Shaping a nanobody to the strand surface of a PqqD family chaperone

A protein surface built from strands poses a double chemical problem: a partner must cover exposed nonpolar side chains while satisfying any backbone groups it shields from water. The target here, a lasso peptide biosynthesis PqqD family chaperone from Amycolatopsis anabasis, presents such a site, with alanine, valine, leucine and tyrosine bordered by polar loops. All structures and binding outcomes described are computed predictions, not measurements.

The target sequence is: MSPHLRPDIATTHTEHGTVLLDGRTGRYYQLNPTGTRILHALESGHTPAQIATQLADLHHLDPDRARRDVDAITTRLHTANLLEDP

The starting binder, a 123-residue nanobody, is: QVQLVESGGGLVQAGGSLRLSCAASESISSFIFIGWFRQAPGPEREFVATIRISNGNTYYRNSVKGRFTISRDNAKNTVYLQMNNMKPEDTAVYYCAALGKYVEPGDDNWDYWGQGTQVTVSS

Here is the predicted structure of the unmutated complex.
């Protein structure tokens, strides 16, 4: 099951990617353009494995590096308590 | 430079109401969020409420949901916090804060802050 942002996380685009504001705490977090793409794919129901494959193909990246990038973003979102429980 | 000026603080009895105003020195359309934080003795400054300027969506800490309402008046460059059914635990200095459209990577501080306005709720 792909993770989703909590409904009380506000998102907005900026020049540098995406700002995620936690509507309960007022803390905000930033994703660069790659992180933004990963978040959008997760919200669209793609699995981390599917996203990693897409990134590796699109950017001619080492598949292991692509998977680490996806896992790092997912872990940041989880650690910051931005994800809805399954 | 951006200035935020709070007003409307004061003394109110428990169960009462108070409305805070935050006047910005420039168009509020230049920000992505404007919101309110508060500081009481002991705990660190805590989030109260914010409004996303582009679409008007509002967000509240859980303890104030249903009692507080944030709103805006674009023509007056002002954001309001209507505080109803106030409780002694709402006693604090309330600060208006704004987050601009350019946010440095890794920065988690809000960009602009007012001087604060005291709110005291007596029992």
């Amino acid at each position: 099951m792909s993770p989703h942002l909590r409904p009380d996380i506000a998102t907005t685009h900026t020049e540098h990617g995406t700002v995620l504001l936690d509507g309960r705490t007022g803390r905000y977090y930033q994703l660069n353009p790659t992180g933004t793409r990963i978040l959008h794919a997760l919200e669209s129901g793609h699995t981390p494995a599917q996203i990693a494959t897409q990134l590796a193909d699109l950017h001619h990246l080492d598949p292991d590096r692509a998977r680490r990038d996806v896992d790092a973003i997912t872990t940041r979102l989880h650690t910051a308590n931005l994800l809805e429980d399954p | 430079q951006v200035q935020l000026v709070e007003s409307g603080g004061g003394l109110v009895q428990a169960g009462g109401s108070l409305r805070l105003s935050c006047a910005a020195s420039e168009s509020i359309s230049s920000f992505i969020f404007i919101g309110w934080f508060r500081q009481a003795p002991g705990p660190e400054r805590e989030f109260v409420a914010t409004i996303r300027i582009s679409n008007g969506n509002t967000y509240y800490r859980n303890s104030v949901k249903g009692r507080f309402t944030i709103s805006r008046d674009n023509a007056k460059n002002t954001v309001y916090l209507q505080m109803n059914n106030m409780k002694p635990e709402d006693t604090a200095v309330y600060y208006c804060a704004a987050l601009g459209k350019y946010v440095e990577p890794g920065d988690d501080n809000w960009d602009y802050w007012g001087q604060g306005t005291q709110v005291t709720v007596s029992s």

Numbering is sequential along each chain and follows no antibody scheme. Residues belong to the binder unless assigned to the target. Initially, CDR1 rests on target Ala10, Thr12, Val19 and Leu21, framework Phe47 covers the target loop from Gly23 to Gly26, and the CDR3 backbone hydrogen-bonds to target Tyr28 and Gln30. Each candidate is made from, and compared with, the best design so far, called the baseline.

The Tyr59Leu/Val103Asn candidate is predicted to be far less able to bind. In the baseline, Tyr59 of CDR2 lies against target Asp8, Ala10 and Gly23, and Val103 of CDR3 against target Val19, Tyr28 and Gln30. The candidate has no reliable placement; losing a broad ring or putting an amide against nonpolar groups could be responsible.

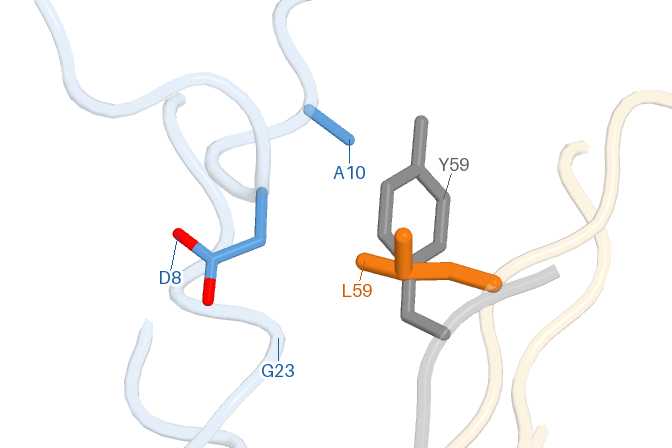
Tyr59Leu beside target Asp8, Ala10 and Gly23, with the old side chain gray, the new one orange and target residues blue. The close-ups each come from a single predicted structure, whose polar contacts are dashed; only those that persist from model to model count as bonds in the text.

Introducing Phe33Ile/Glu104Asp/Gly106Asn brings a steep decline in predicted binding. Phe33 of CDR1 covers target Ala10 and Leu21, while in CDR3 the Glu104 backbone bonds to target Gln30, which Gly106 grazes. The new contacts are uncertain, but reduced aromatic coverage or altered loop geometry may contribute.

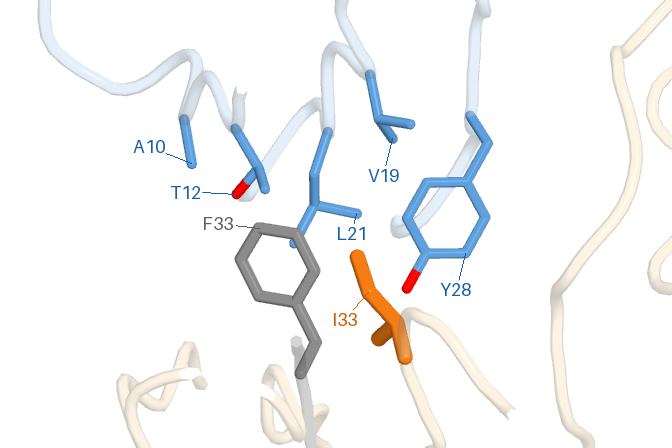
Phe33Ile with target Ala10, Val19, Leu21 and Tyr28.

With Tyr59Met/Leu99Pro in place, the binder is expected to fall far below the baseline. The mutations remove the Tyr59 ring and the CDR3 leucine that leans on target Tyr28, and no convincing complex emerges. Proline could also distort the loop's base.

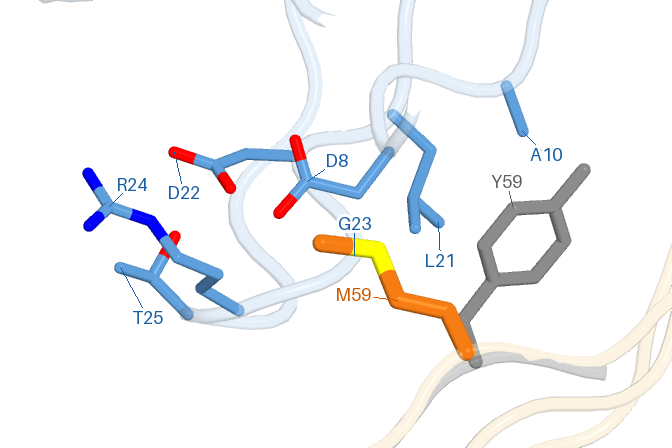
Tyr59Met, overlaid on the earlier pose, near target Asp8, Ala10 and Gly23.

Trp110Tyr likely disfavors complex formation. Trp110 of CDR3 contacts target Leu21 and Tyr28 and hydrogen-bonds to the backbone of target Gly26. The candidate cannot be positioned with confidence, suggesting that, among these neighbors, the smaller ring replaces the indole imperfectly.

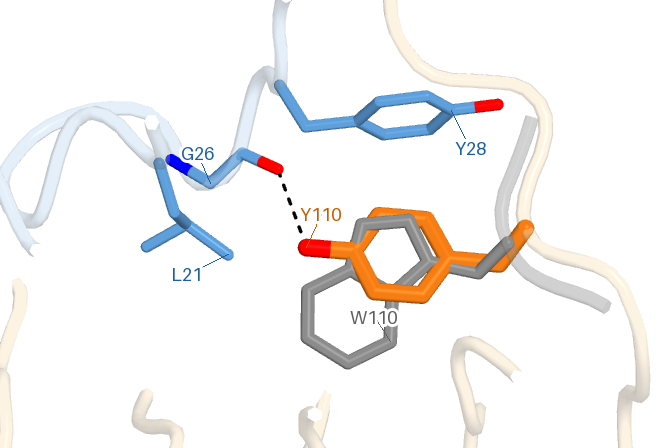
Trp110Tyr with target Leu21, Gly26 and Tyr28.

The modelled grip of the Val103Pro candidate tightens. Proline meets target Val19, Tyr28 and Gln30 just as valine does, so these contacts do not explain the gain. Its ring may hold CDR3 in a suitable shape while keeping a compact nonpolar surface. Val103Pro enters the baseline.

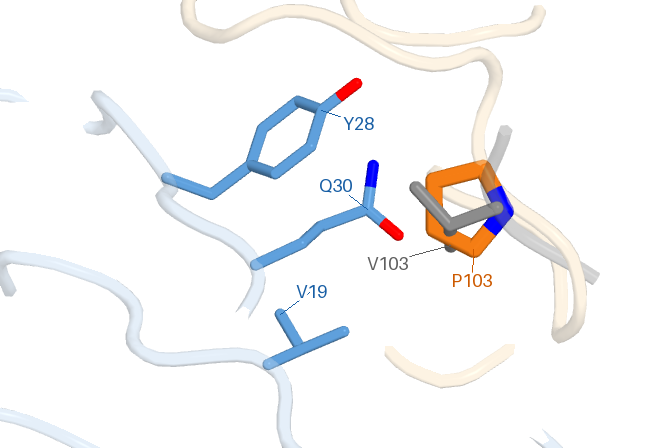
Val103Pro with target Val19, Tyr28 and Gln30.

Asp107Ser/Asn109Trp is predicted to leave the binder less able to bind. In CDR3, Asp107 now only brushes target Tyr28 and Gln30, whereas Ser107 makes a backbone hydrogen bond to that tyrosine, and position 109 keeps its own. These bonds do not account for the loss; the bulky tryptophan may carry a cost without adding packing.

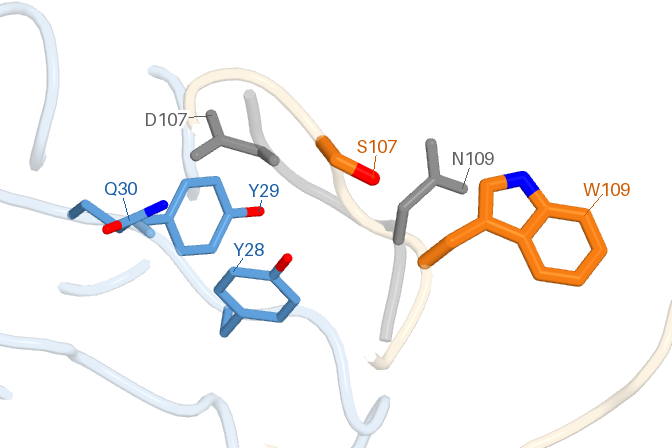
Asp107Ser/Asn109Trp with target Tyr28, Tyr29 and Gln30.

Introducing Thr50Ile/Leu99His yields a large drop in computed binding. Thr50 of CDR2 lightly touches target Leu21, and Leu99 rests on target Tyr28. Neither replacement can be located reliably, leaving added bulk at 50 and added polarity at 99 as possible causes.

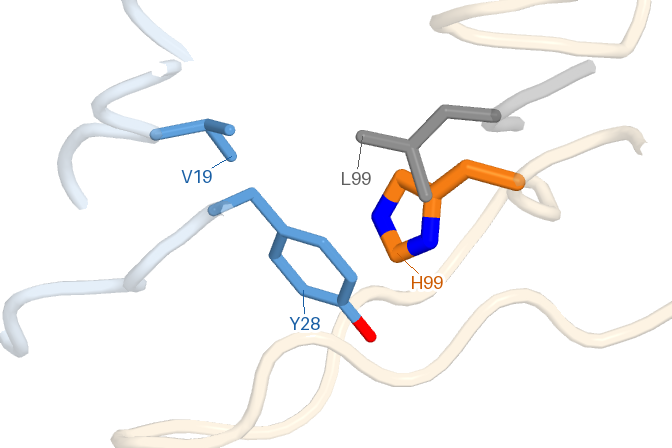
Leu99His with target Val19 and Tyr28.

With Arg52Glu/Pro103Ser/Asn109Gly, the binder is predicted to underperform the baseline. Position 52 in CDR2 trades a hydrogen bond to the target Thr11 backbone for one to target Thr12, which Phe33 now also contacts. Gly109 retains the backbone bond to target Tyr28. Ser103, however, gives up proline's packing and merely skims target His16 and Gln30, a plausible source of the decline.

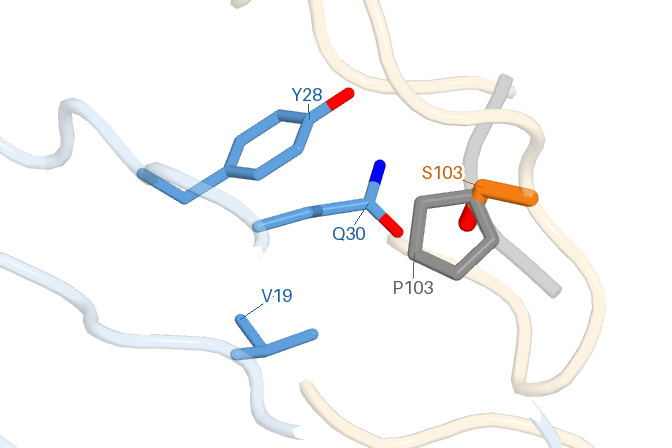
Pro103Ser with target Val19, Tyr28 and Gln30.

Phe33Trp/Asp107Trp/Trp110Ser likely disfavors complex formation strongly. It enlarges the ring over target Ala10 and Leu21, adds bulk at the lightly engaged position 107, and removes the indole that reaches target Gly26 and Tyr28. Without a dependable model, crowding cannot be distinguished from lost coverage.

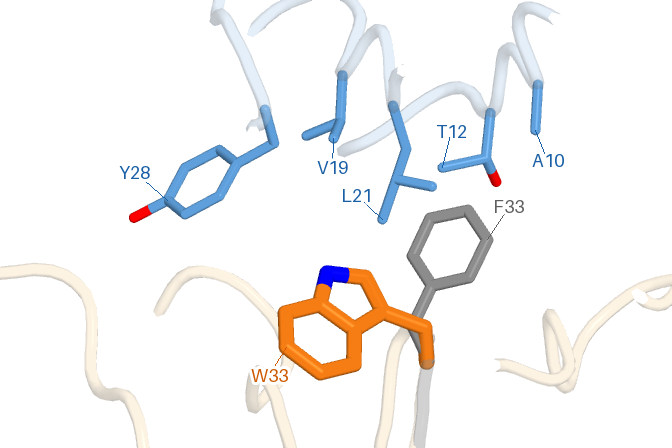
Phe33Trp, overlaid on the earlier pose, with target Ala10, Val19, Leu21 and Tyr28.

The predicted grip of the Ile32Val/Tyr59Glu candidate loosens greatly. In the baseline, Ile32 of CDR1 covers target Thr12 and Val19, and Tyr59 covers target Ala10 and Gly23. The new arrangement is unresolved, but valine has less reach, and glutamate could be repelled by target Asp8.

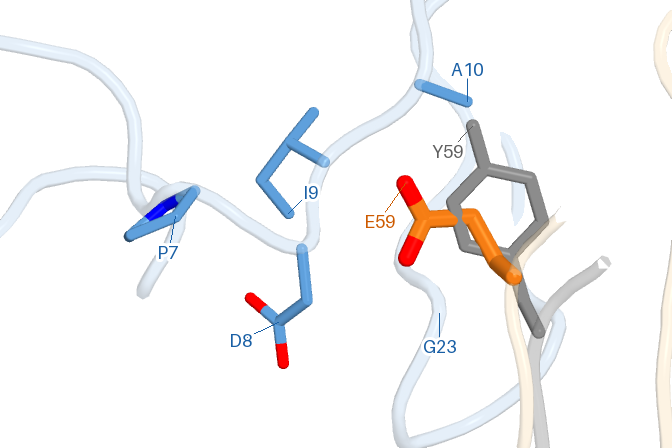
Tyr59Glu near target Asp8, Ala10 and Gly23.

The Leu99Phe/Pro103His/Asn109Tyr candidate is expected to be much less able to bind. All three original residues engage target Tyr28, the first two by packing and the third through its backbone. No credible pose results, perhaps because three aromatic replacements overfill the space around that tyrosine.

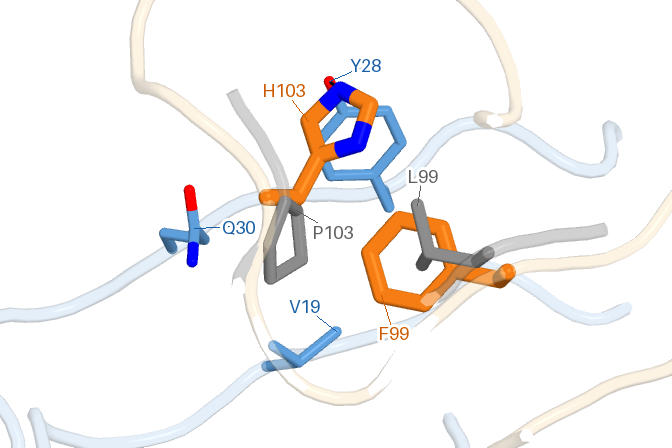
Leu99Phe/Pro103His with target Val19, Tyr28 and Gln30.

Introducing Tyr102His/Asp107Glu/Asp108Glu into CDR3 gives no appreciable shift in predicted binding. His102 still lies against target Glu15 but loses tyrosine's hydrogen bond to it and the contact with target His16. Glu107 remains marginal, and Glu108 forfeits a salt bridge to target Arg27. These polar links may be worth little, since water competes for them. The baseline is kept.

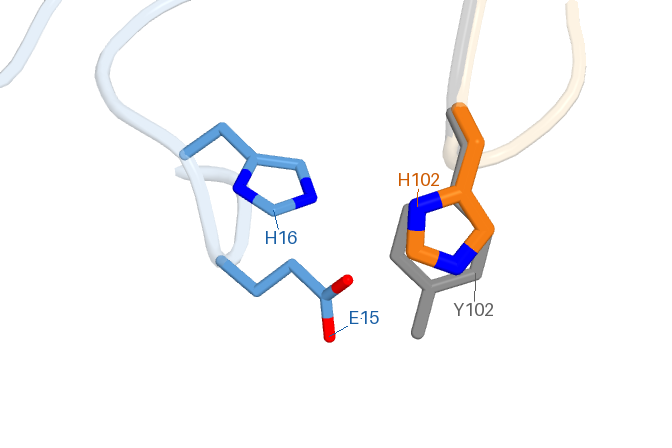
Tyr102His with target Glu15 and His16.

With Pro105Asn in place, the binder roughly matches the baseline in computed binding. This CDR3 position exchanges a glancing contact with target Gln30 for one with target Tyr28. A backbone hydrogen bond from Gly106 to target Tyr28 appears as that from Glu104 to target Gln30 disappears, possibly an even trade. The mutation is not retained.

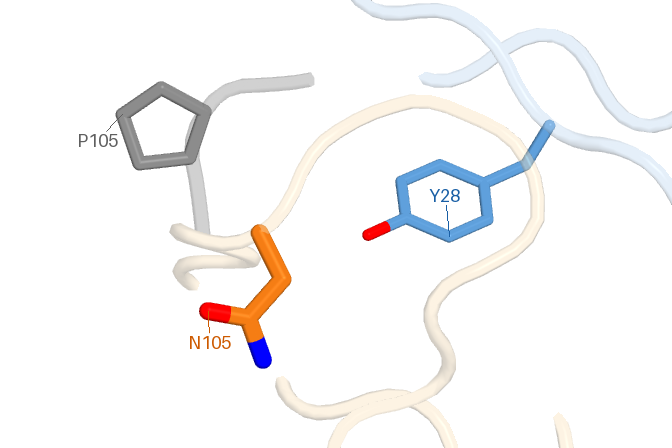
Pro105Asn near target Tyr28, with the old binder overlaid on the new pose.

Tyr59Thr/Asn109Ser likely weighs heavily against complex formation. The candidate has no trustworthy placement. Serine could in principle keep the backbone bond to target Tyr28, as glycine and tryptophan do, so suspicion falls more on losing the ring over target Ala10 and Gly23, although that change is not isolated.

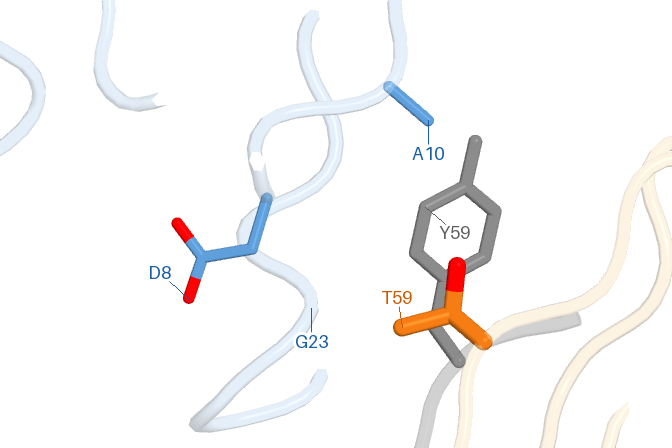
Tyr59Thr with target Asp8, Ala10 and Gly23.

The computed grip of the Thr50Phe/Asn109Tyr candidate loosens sharply. Large rings replace a threonine beside target Leu21 and an asparagine whose backbone bonds to target Tyr28. Crowding is a reasonable inference, though the complex is too uncertain to show it.

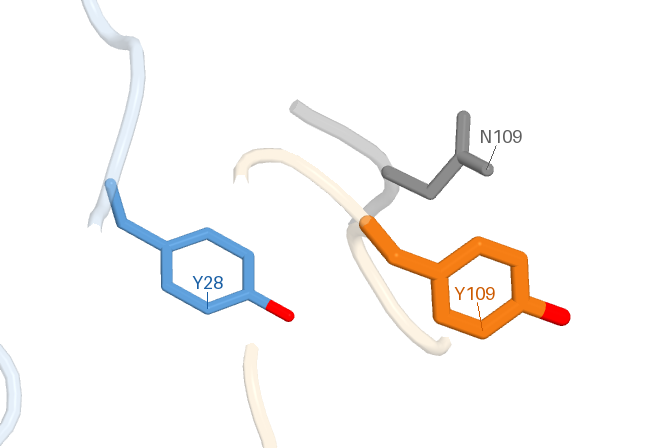
Asn109Tyr with target Tyr28.

Phe33His/Thr50Phe/Pro103Tyr is predicted to leave the binder far less able to bind. Near target Leu21, position 33 becomes more polar and position 50 bulkier, while tyrosine displaces the compact proline over target Val19, Tyr28 and Gln30. No well-defined complex emerges, and any of the three could contribute.

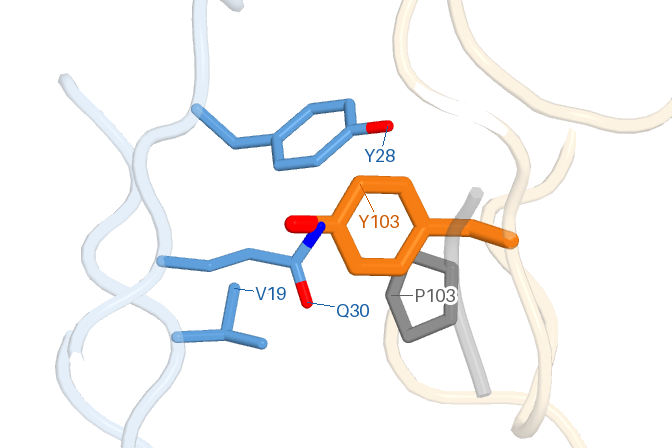
Pro103Tyr, overlaid on the earlier pose, with target Val19, Tyr28 and Gln30.

Introducing Arg52Ile/Tyr102Asp/Asp107Ser brings an improvement in predicted binding. Ile52 exchanges arginine's bond to the target Thr11 backbone for nonpolar contact with target Ala10. Asp102 hydrogen-bonds to target His16, leaving tyrosine's partner, target Glu15. Where Asp107 was barely engaged, Ser107 makes backbone bonds to target Tyr28 and Gln30 and a further bond to that tyrosine. Elsewhere, Phe33 shifts from target Ala10 to Val19, Ile32 leaves target Val19, and Pro103 leaves target Tyr28. Closer backbone pairing and the new nonpolar contact may both help, but their shares are unknown. All three mutations join the baseline.

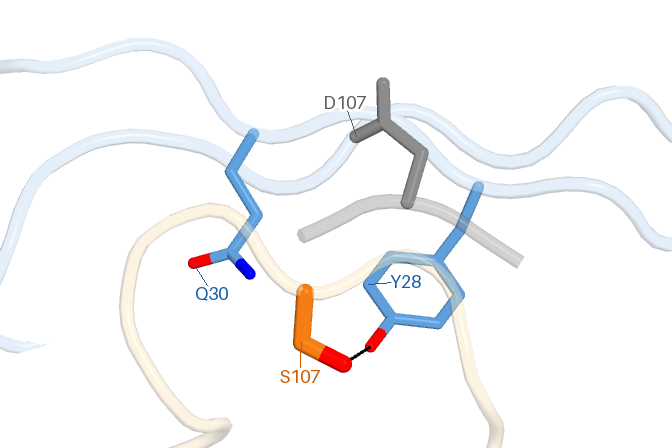
Asp107Ser with target Tyr28 and Gln30, the old binder overlaid on the new pose.

With Ile32Leu/Trp110Tyr in place, the binder is predicted to outperform the baseline. Leu32 reaches target Val19, whereas isoleucine rests on target Thr12. Tyr110 preserves tryptophan's bond to the target Gly26 backbone and its packing against target Tyr28. Phe33 gains contact with that target tyrosine, while Ser107 loses its additional bond to it but keeps the backbone ones. Since Trp110Tyr alone is unfavorable in the starting design, either Leu32 compensates or the intervening mutations change what position 110 needs. Both mutations are carried forward.

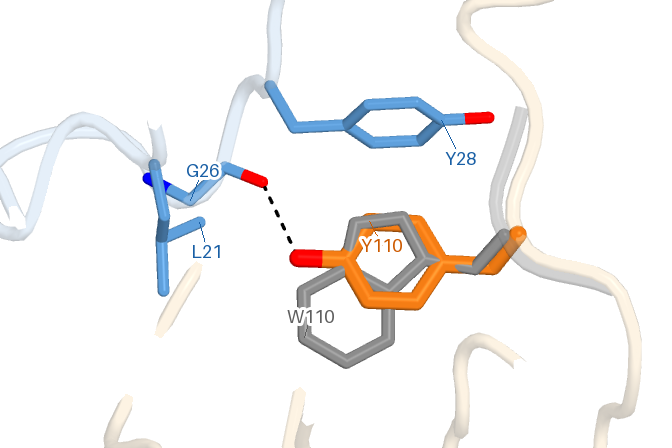
Trp110Tyr with target Leu21, Gly26 and Tyr28.

The best design overall carries Ile32Leu/Arg52Ile/Tyr102Asp/Val103Pro/Asp107Ser/Trp110Tyr. It is predicted to bind far better than the starting nanobody, with moderate confidence in the modelled interface.

Its sequence is: QVQLVESGGGLVQAGGSLRLSCAASESISSFLFIGWFRQAPGPEREFVATIIISNGNTYYRNSVKGRFTISRDNAKNTVYLQMNNMKPEDTAVYYCAALGKDPEPGSDNYDYWGQGTQVTVSS

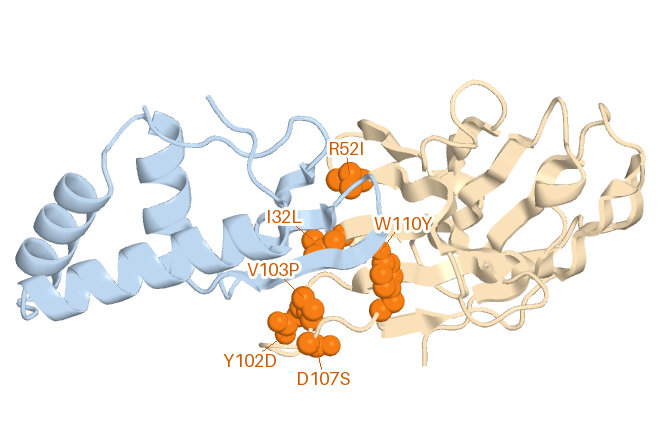
The whole final complex, with the target pale blue, the binder pale orange and side chains that differ from the start as orange spheres.

The predictions favor a binder that covers target Ala10, Val19, Leu21 and Tyr28 with closely fitted side chains: aliphatic residues at 32, 52 and 99, phenylalanine at 33 and a small threonine at 50. Aromatic Phe37, Phe47 and Tyr59 cover the target loop from Gly23 to Gly26. Position 110 suits a ring that can hydrogen-bond to target Gly26, with the choice of ring apparently depending on context. Proline at 103 is the only gain traced to a single mutation, and it may help present the backbone of residues 104, 107 and 109 to target Tyr28 and Gln30. Small polar residues serve at 102 and 107, while links to target Glu15 and Arg27 appear dispensable.

The predictions argue against replacing Phe33, Tyr59 or Leu99, enlarging Thr50, placing polar or bulky residues at 103, and adding rings at 109. Each of these cautions rests on combined mutations, so none establishes the cost of one substitution alone.